Mutations in a helical minibinder against an Hpt domain-containing protein

The starting design is a 71-residue minibinder that lays two helices across a mostly helical face of its target, an Hpt domain-containing protein. All structures and outcomes here are computed, and none rests on a binding measurement.

Target sequence: MKQCCKDYLMEQFGDEDVVKEIYAEYANSIQEKLPEFESALASDDWPALDKLAHAVKGNALATGDTGLADVAIALRVAAKMSDKNTATTLFEQMKALAKEI

Starting design: SEEEEEEILKLIEKMEEFLIKLFVEQFEAEIEEEDVSAAEAFLDVLENLEDFIKILLRVLRRRIRRLRRRQ

Modelled complex:
């Protein structure tokens, strides 16, 4: 569990078992979305990519994962600009950060 | 047990408090940082929290299931 996420969630809930459960569901949610990101990028589906990045941003902020949240915010900008090269680079960064969850 | 049920109710209360805090913080940030109406900010923040609410529901459902099994 990322320490920044543990500290943030413990401040909110004060129960390590609850924090572990929330974090585990967060990790699962991110992993489930990665194939959807792949599909959206492959098909140049910019609205789908924006919606996916929006969901990741929300979950990351709520969990205290500010690094992943920043990448998701940037991905939303790239999706709105239809910038495939930037979106692809940012998605690779997202996958790398997701491995650290 | 009555102890486990009380812990679930305390968890629900903390989830409610946290969701209100998240909503207010994100709403205020959007109003200040983006050129959007209050209605647009409200909707965007609710959509932003939708998947996190699903996470909280999964945690809550699991704990309710465990309570039912032990009773």
């Amino acid at each position: 569990m990322k320490q920044c996420c543990k500290d943030y969630l413990m401040e909110q809930f004060g129960d390590e078992d609850v924090v572990k459960e929330i974090y585990a569901e967060y990790a699962n949610s991110i992993q489930e979305k990665l194939p959807e990101f792949e599909s959206a990028l492959a098909s140049d589906d910019w609205p789908a990519l924006d919606k996916l990045a929006h969901a990741v941003k929300g979950n990351a902020l709520a969990t205290g994962d500010t690094g992943l949240a920043d990448v998701a915010i940037a991905l939303r900008v790239a999706a709105k600009m239809s910038d495939k090269n930037t979106a692809t680079t940012l998605f690779e960064q997202m996958k790398a950060l997701a491995k650290e969850i | 047990s009555e102890e486990e049920e009380e812990e679930i109710l305390k968890l629900i209360e903390k989830m409610e408090e946290f969701l209100i805090k998240l909503f207010v913080e994100q709403f205020e940030a959007e109003i200040e940082e983006e050129d959007v109406s209050a209605a647009e900010a409200f909707l965007d923040v609710l959509e932003n929290l939708e998947d996190f609410i699903k996470i909280l529901l999964r945690v809550l459902r699991r704990r309710i299931r465990r309570l039912r099994r032990r009773q």

On the binder's first helix, L11, M15 and F18 gather around target F13. On the second, F52, I55, L56 and V59 surround target I22, while R58, R62, R63 and R66 pair with the acidic patch formed by target E21 and E25. Each variant is made from, and compared with, the best design so far, called the parent. Mutations are always in the binder.

Variant 1, L11F+M15L+F18Q+F52T, changes the cluster around target F13 and a ring lying against target I22 and A62. It ranks worse. Q18 and T52 gain hydrogen bonds but give up target Y8 and I22, respectively, and L15 only grazes target F13. The polar contacts probably do not repay the lost packing.

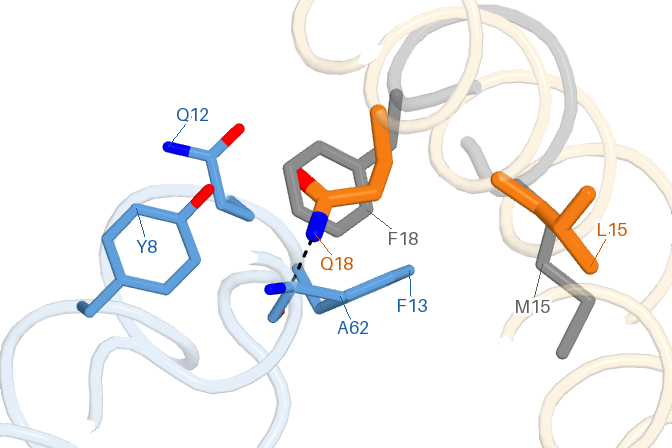
F18Q and M15L near target Y8, Q12, F13 and A62, with old side chains gray, new ones orange and target residues blue. The close-ups each come from a single predicted structure, whose polar contacts are dashed; the description keeps to bonds found in a majority of the models.

Variant 2, L56Q+V59M, replaces two aliphatic side chains that rest on target I22. It ranks far worse, and no reliable binding mode emerges. A polar amide at position 56 may be costly to bury.

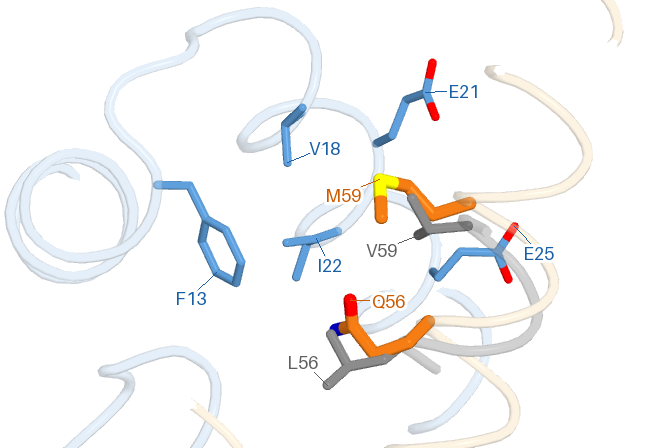
V59M and L56Q beside target V18, E21 and I22.

Variant 3, L56H+V59D, alters the same pair over target I22. It too ranks far worse, with the binder's placement uncertain. Histidine plausibly suits this nonpolar patch poorly, and D59 may be repelled by target E21.

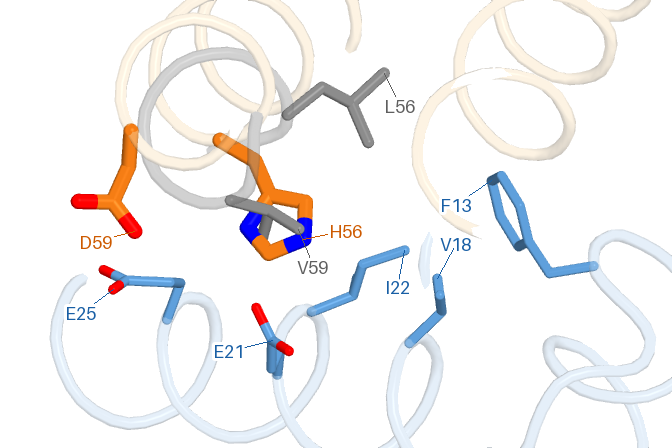
V59D and L56H, overlaid on the parent's pose, near target E21 and I22.

In variant 4, I55M+R62F, the original isoleucine contacts target I22, E25 and Y26, and the arginine bridges target E21 and E25. The result ranks worse. M55 trades target I22 for N59, while F62 merely leans on target E21. Losing the salt bridges is a likely cost.

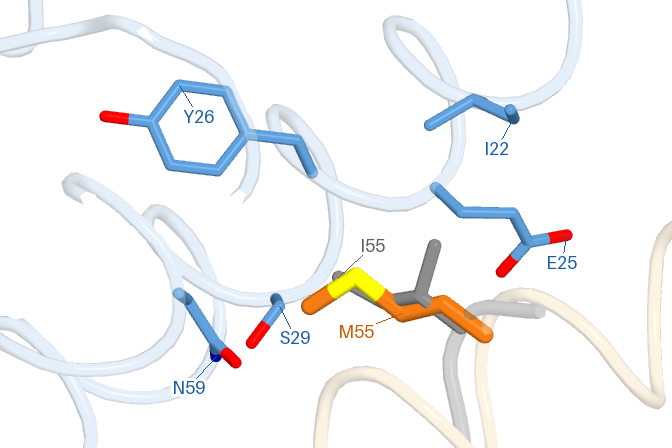
I55M among target I22, E25, Y26 and N59.

Variant 5, L11A+L22V+N48D+I55T, changes residues whose target partners include F13, A62, H54 and I22, respectively. It ranks far worse and cannot be placed with confidence. Shrinking three hydrophobic side chains at once may remove too much packing.

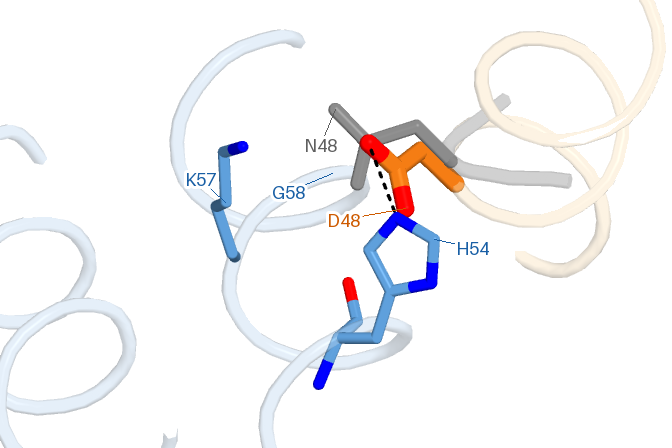
N48D near target H54, K57 and G58.

Variant 6, V59L+R62H, replaces the valine on target E21 and I22 and the arginine paired with target E21 and E25. Its ranking is worse. L59 additionally reaches target V18, but H62 finds no lasting partner, again suggesting that the arginine matters.

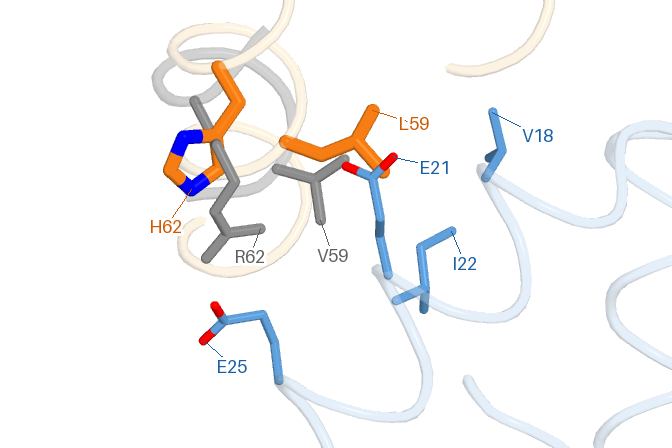
V59L and R62H with target V18, E21, I22 and E25.

Variant 7 is D44S+E47Q+I55K+R62N. In the parent, D44 hydrogen-bonds to target H54, E47 brushes it, and I55 and R62 both meet target E25. The variant ranks worse. S44 keeps a bond to target H54 and K55 gains one to target N59, but N62 forms no salt bridges, a loss that new contacts elsewhere apparently do not offset.

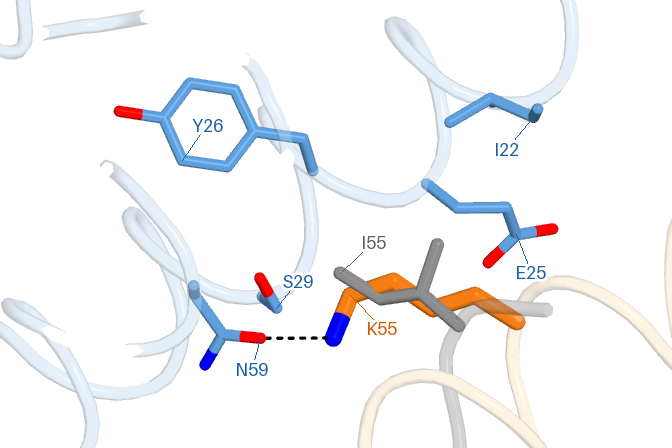
I55K among target I22, E25, Y26 and N59.

Variant 8, M15D+F18D+R62E+R66M, changes two residues covering target F13 and two arginines paired with target E21. It ranks far worse, with no dependable pose. Burying carboxylates against a ring and facing glutamate with glutamate are both probably unfavorable.

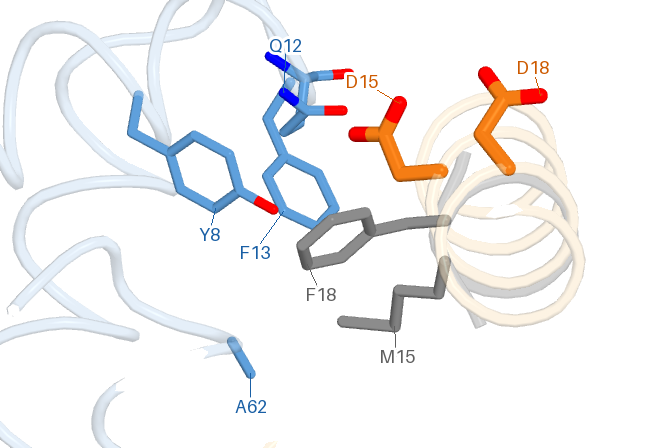
F18D and M15D, overlaid on the parent's pose, near target Y8, Q12 and F13.

Variant 9, I55V+L56Y, mutates two neighbors that both touch target I22. This pair ranks far worse. V55 retains only target E25, Y56 lies against target F13, and binder F52 also leaves target I22. Uncovering that isoleucine may explain the drop.

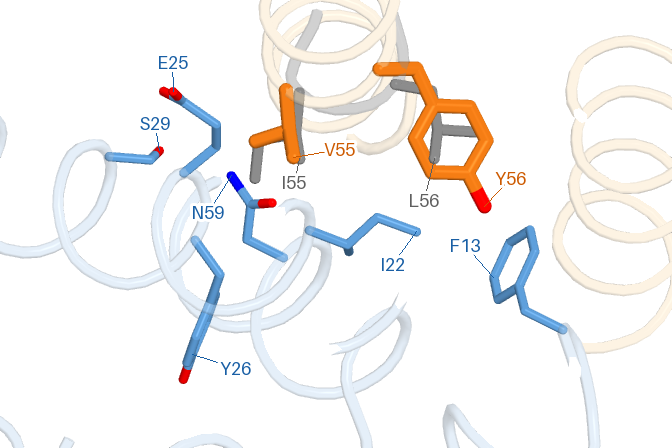
I55V and L56Y near target F13, I22 and E25.

Variant 10, M15F+D51Y, replaces the methionine on target F13 and the aspartate paired with target K33. It ranks worse than the parent. F15 adds target V18, Y51 contacts target E25, and the binder shifts. The added bulk or the missing salt bridge could be responsible.

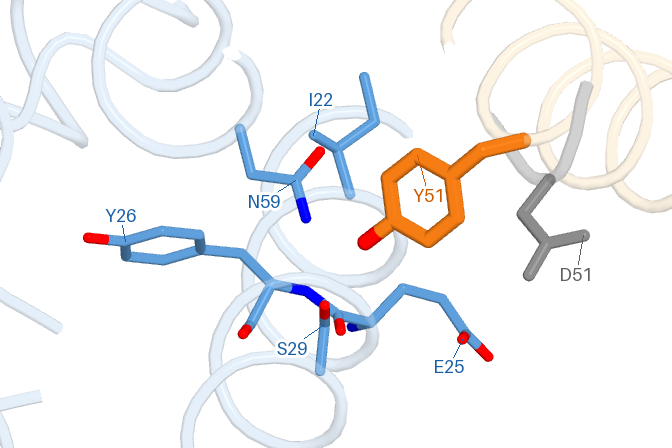
D51Y near target E25, Y26 and S29, with the parent overlaid on the variant's pose.

Variant 11, F18H+D51E+I55M+R63Y, alters packing around target F13 and I22 and the partners of target K33 and E21. It ranks about the same, and the parent stays. H18 still contacts target Y8, Q12 and F13, E51 keeps target K33 and adds N59, and Y63 settles on target V18. Such gains may be cancelled by the hydrogen bonds that binder K14 and K21 lose.

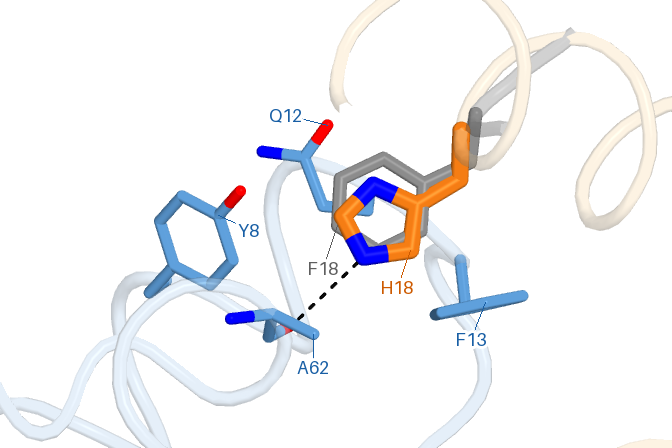
F18H with target Y8, Q12, F13 and A62.

Variant 12, K14M+R63K, replaces a lysine bonded to the backbone of target F13 and an arginine paired with target E21. It ranks worse. K63 preserves the salt bridge, whereas M14 keeps only the packing, so the lost hydrogen bond is the likelier cause.

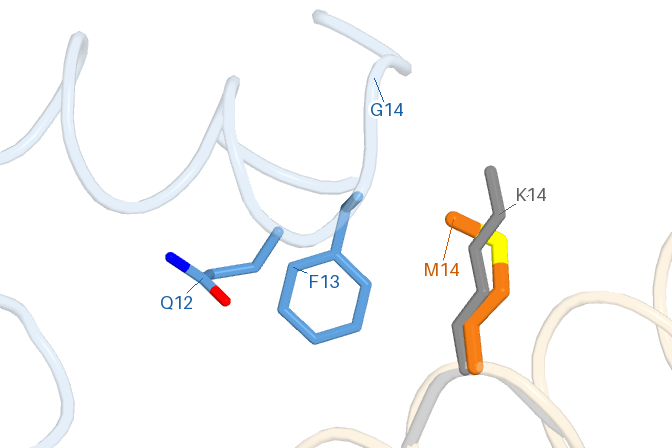
K14M beside target Q12, F13 and G14.

Variant 13 is E7F+N48S+D51E+R63F. Beforehand, E7 has no stable partner, N48 bonds to target H54, and D51 and R63 pair with target K33 and E21. The variant ranks better and becomes the parent, carrying all four mutations forward. F7 meets target D15, F63 covers target D17, V18 and E21, S48 rests on target H54, and E51 keeps the salt bridge. The added aromatic packing plausibly helps, though no mutation is isolated.

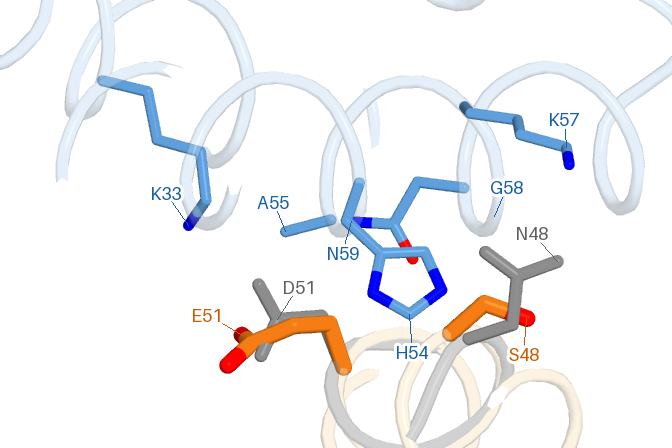
N48S and D51E near target K33, H54 and N59.

Variant 14, I55F+L67A, changes an isoleucine now touching target I22 and E25 and a leucine with no regular target contact. It ranks better, and both mutations pass into the new parent. F55 spans target E25, Y26, S29 and N59, while binder E51 gains hydrogen bonds to the last two. The ring probably fills this site more fully, although A67, still out of contact, could contribute indirectly.

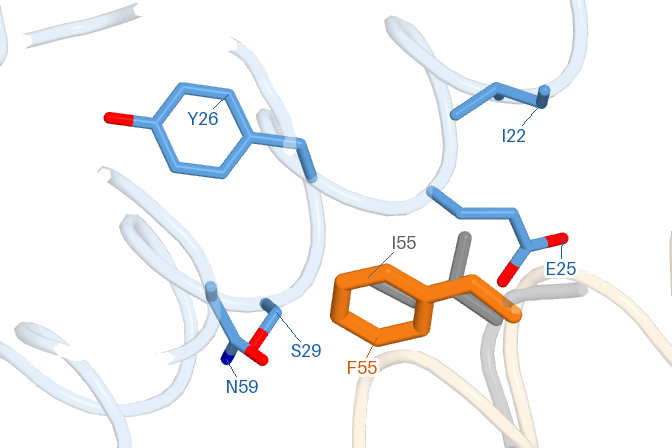
I55F among target E25, Y26, S29 and N59.

In variant 15, D44H+E51S, the original aspartate engages target H54 and R76, and the glutamate engages target S29, K33 and N59. The ranking is worse. H44 retains only a backbone hydrogen bond to target H54, and S51 scarcely reaches target N59. Removing both salt bridges is the likely reason.

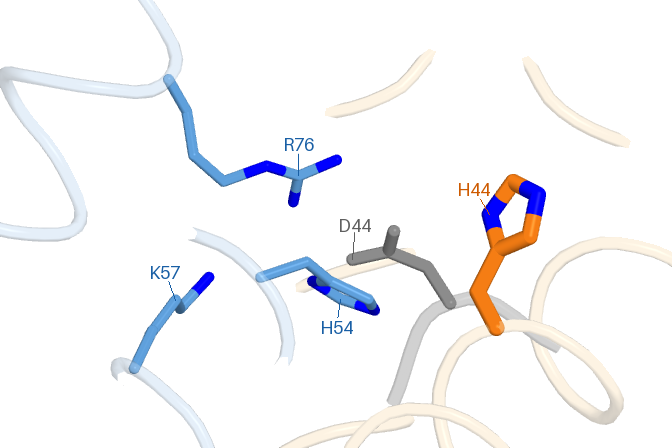
D44H near target H54, K57 and R76.

Variant 16, F18H+I53V, changes the ring set among target Y8, Q12, F13 and A62, plus a residue without a steady partner. It ranks about level with the parent and is not kept. H18 preserves most of the packing and bonds to the backbone of target A62, perhaps balancing the bond that binder K21 loses to target Q12.

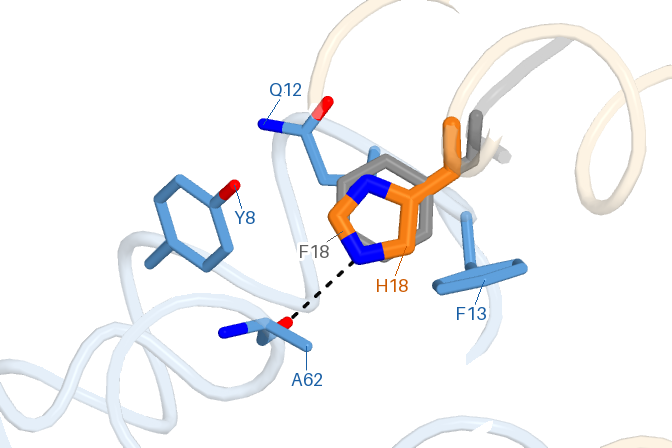
F18H beside target Y8, Q12, F13 and A62.

Variant 17, A39E+L57Q, mutates two residues that make no persistent contact with the target. The ranking is essentially unchanged, and the parent stays. Neither new side chain engages the target, which probably explains the tolerance.

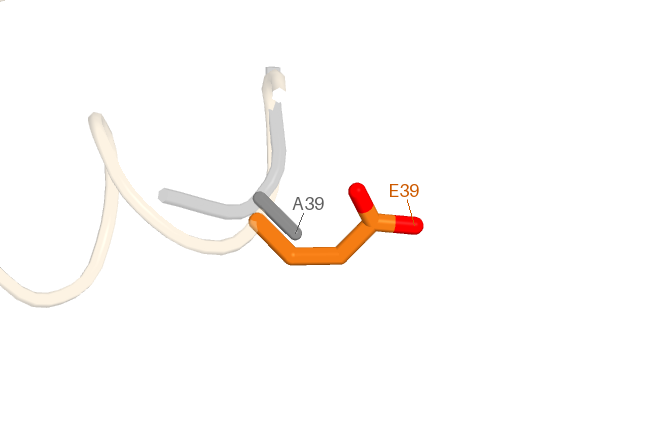
A39E, with no target residue close enough to draw.

The best design overall is variant 14, which carries E7F+N48S+D51E+I55F+R63F+L67A. It ranks far better than the start, and its interface is predicted with confidence.

Final design: SEEEEEFILKLIEKMEEFLIKLFVEQFEAEIEEEDVSAAEAFLDVLESLEEFIKFLLRVLRRFIRRARRRQ

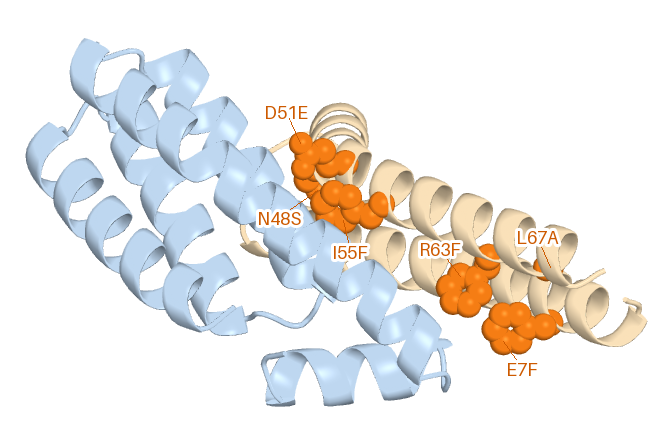
The final complex, with the target pale blue, the binder pale orange and side chains that differ from the start as orange spheres.

Against this target, the predictions favor a hydrophobic center with matched charges around it, although combined mutations leave each position's share uncertain. Binder L11, M15 and a ring at position 18, phenylalanine or histidine, cover target F13, with K14 bonding to its backbone. Nonpolar F52, L56 and V59 cover target I22. Phenylalanine appears to suit position 55, beside target Y26, and positions 7 and 63, near target V18.

Around that center, the predictions favor arginine at binder position 62 facing target E21 and E25, and acidic residues at 44 and 51 facing target R76 and K33. They disfavor polar replacements for L56, acidic residues at 15, 18 or 59, shrinking several central side chains together, and giving up the salt bridges at 44, 51 or 62.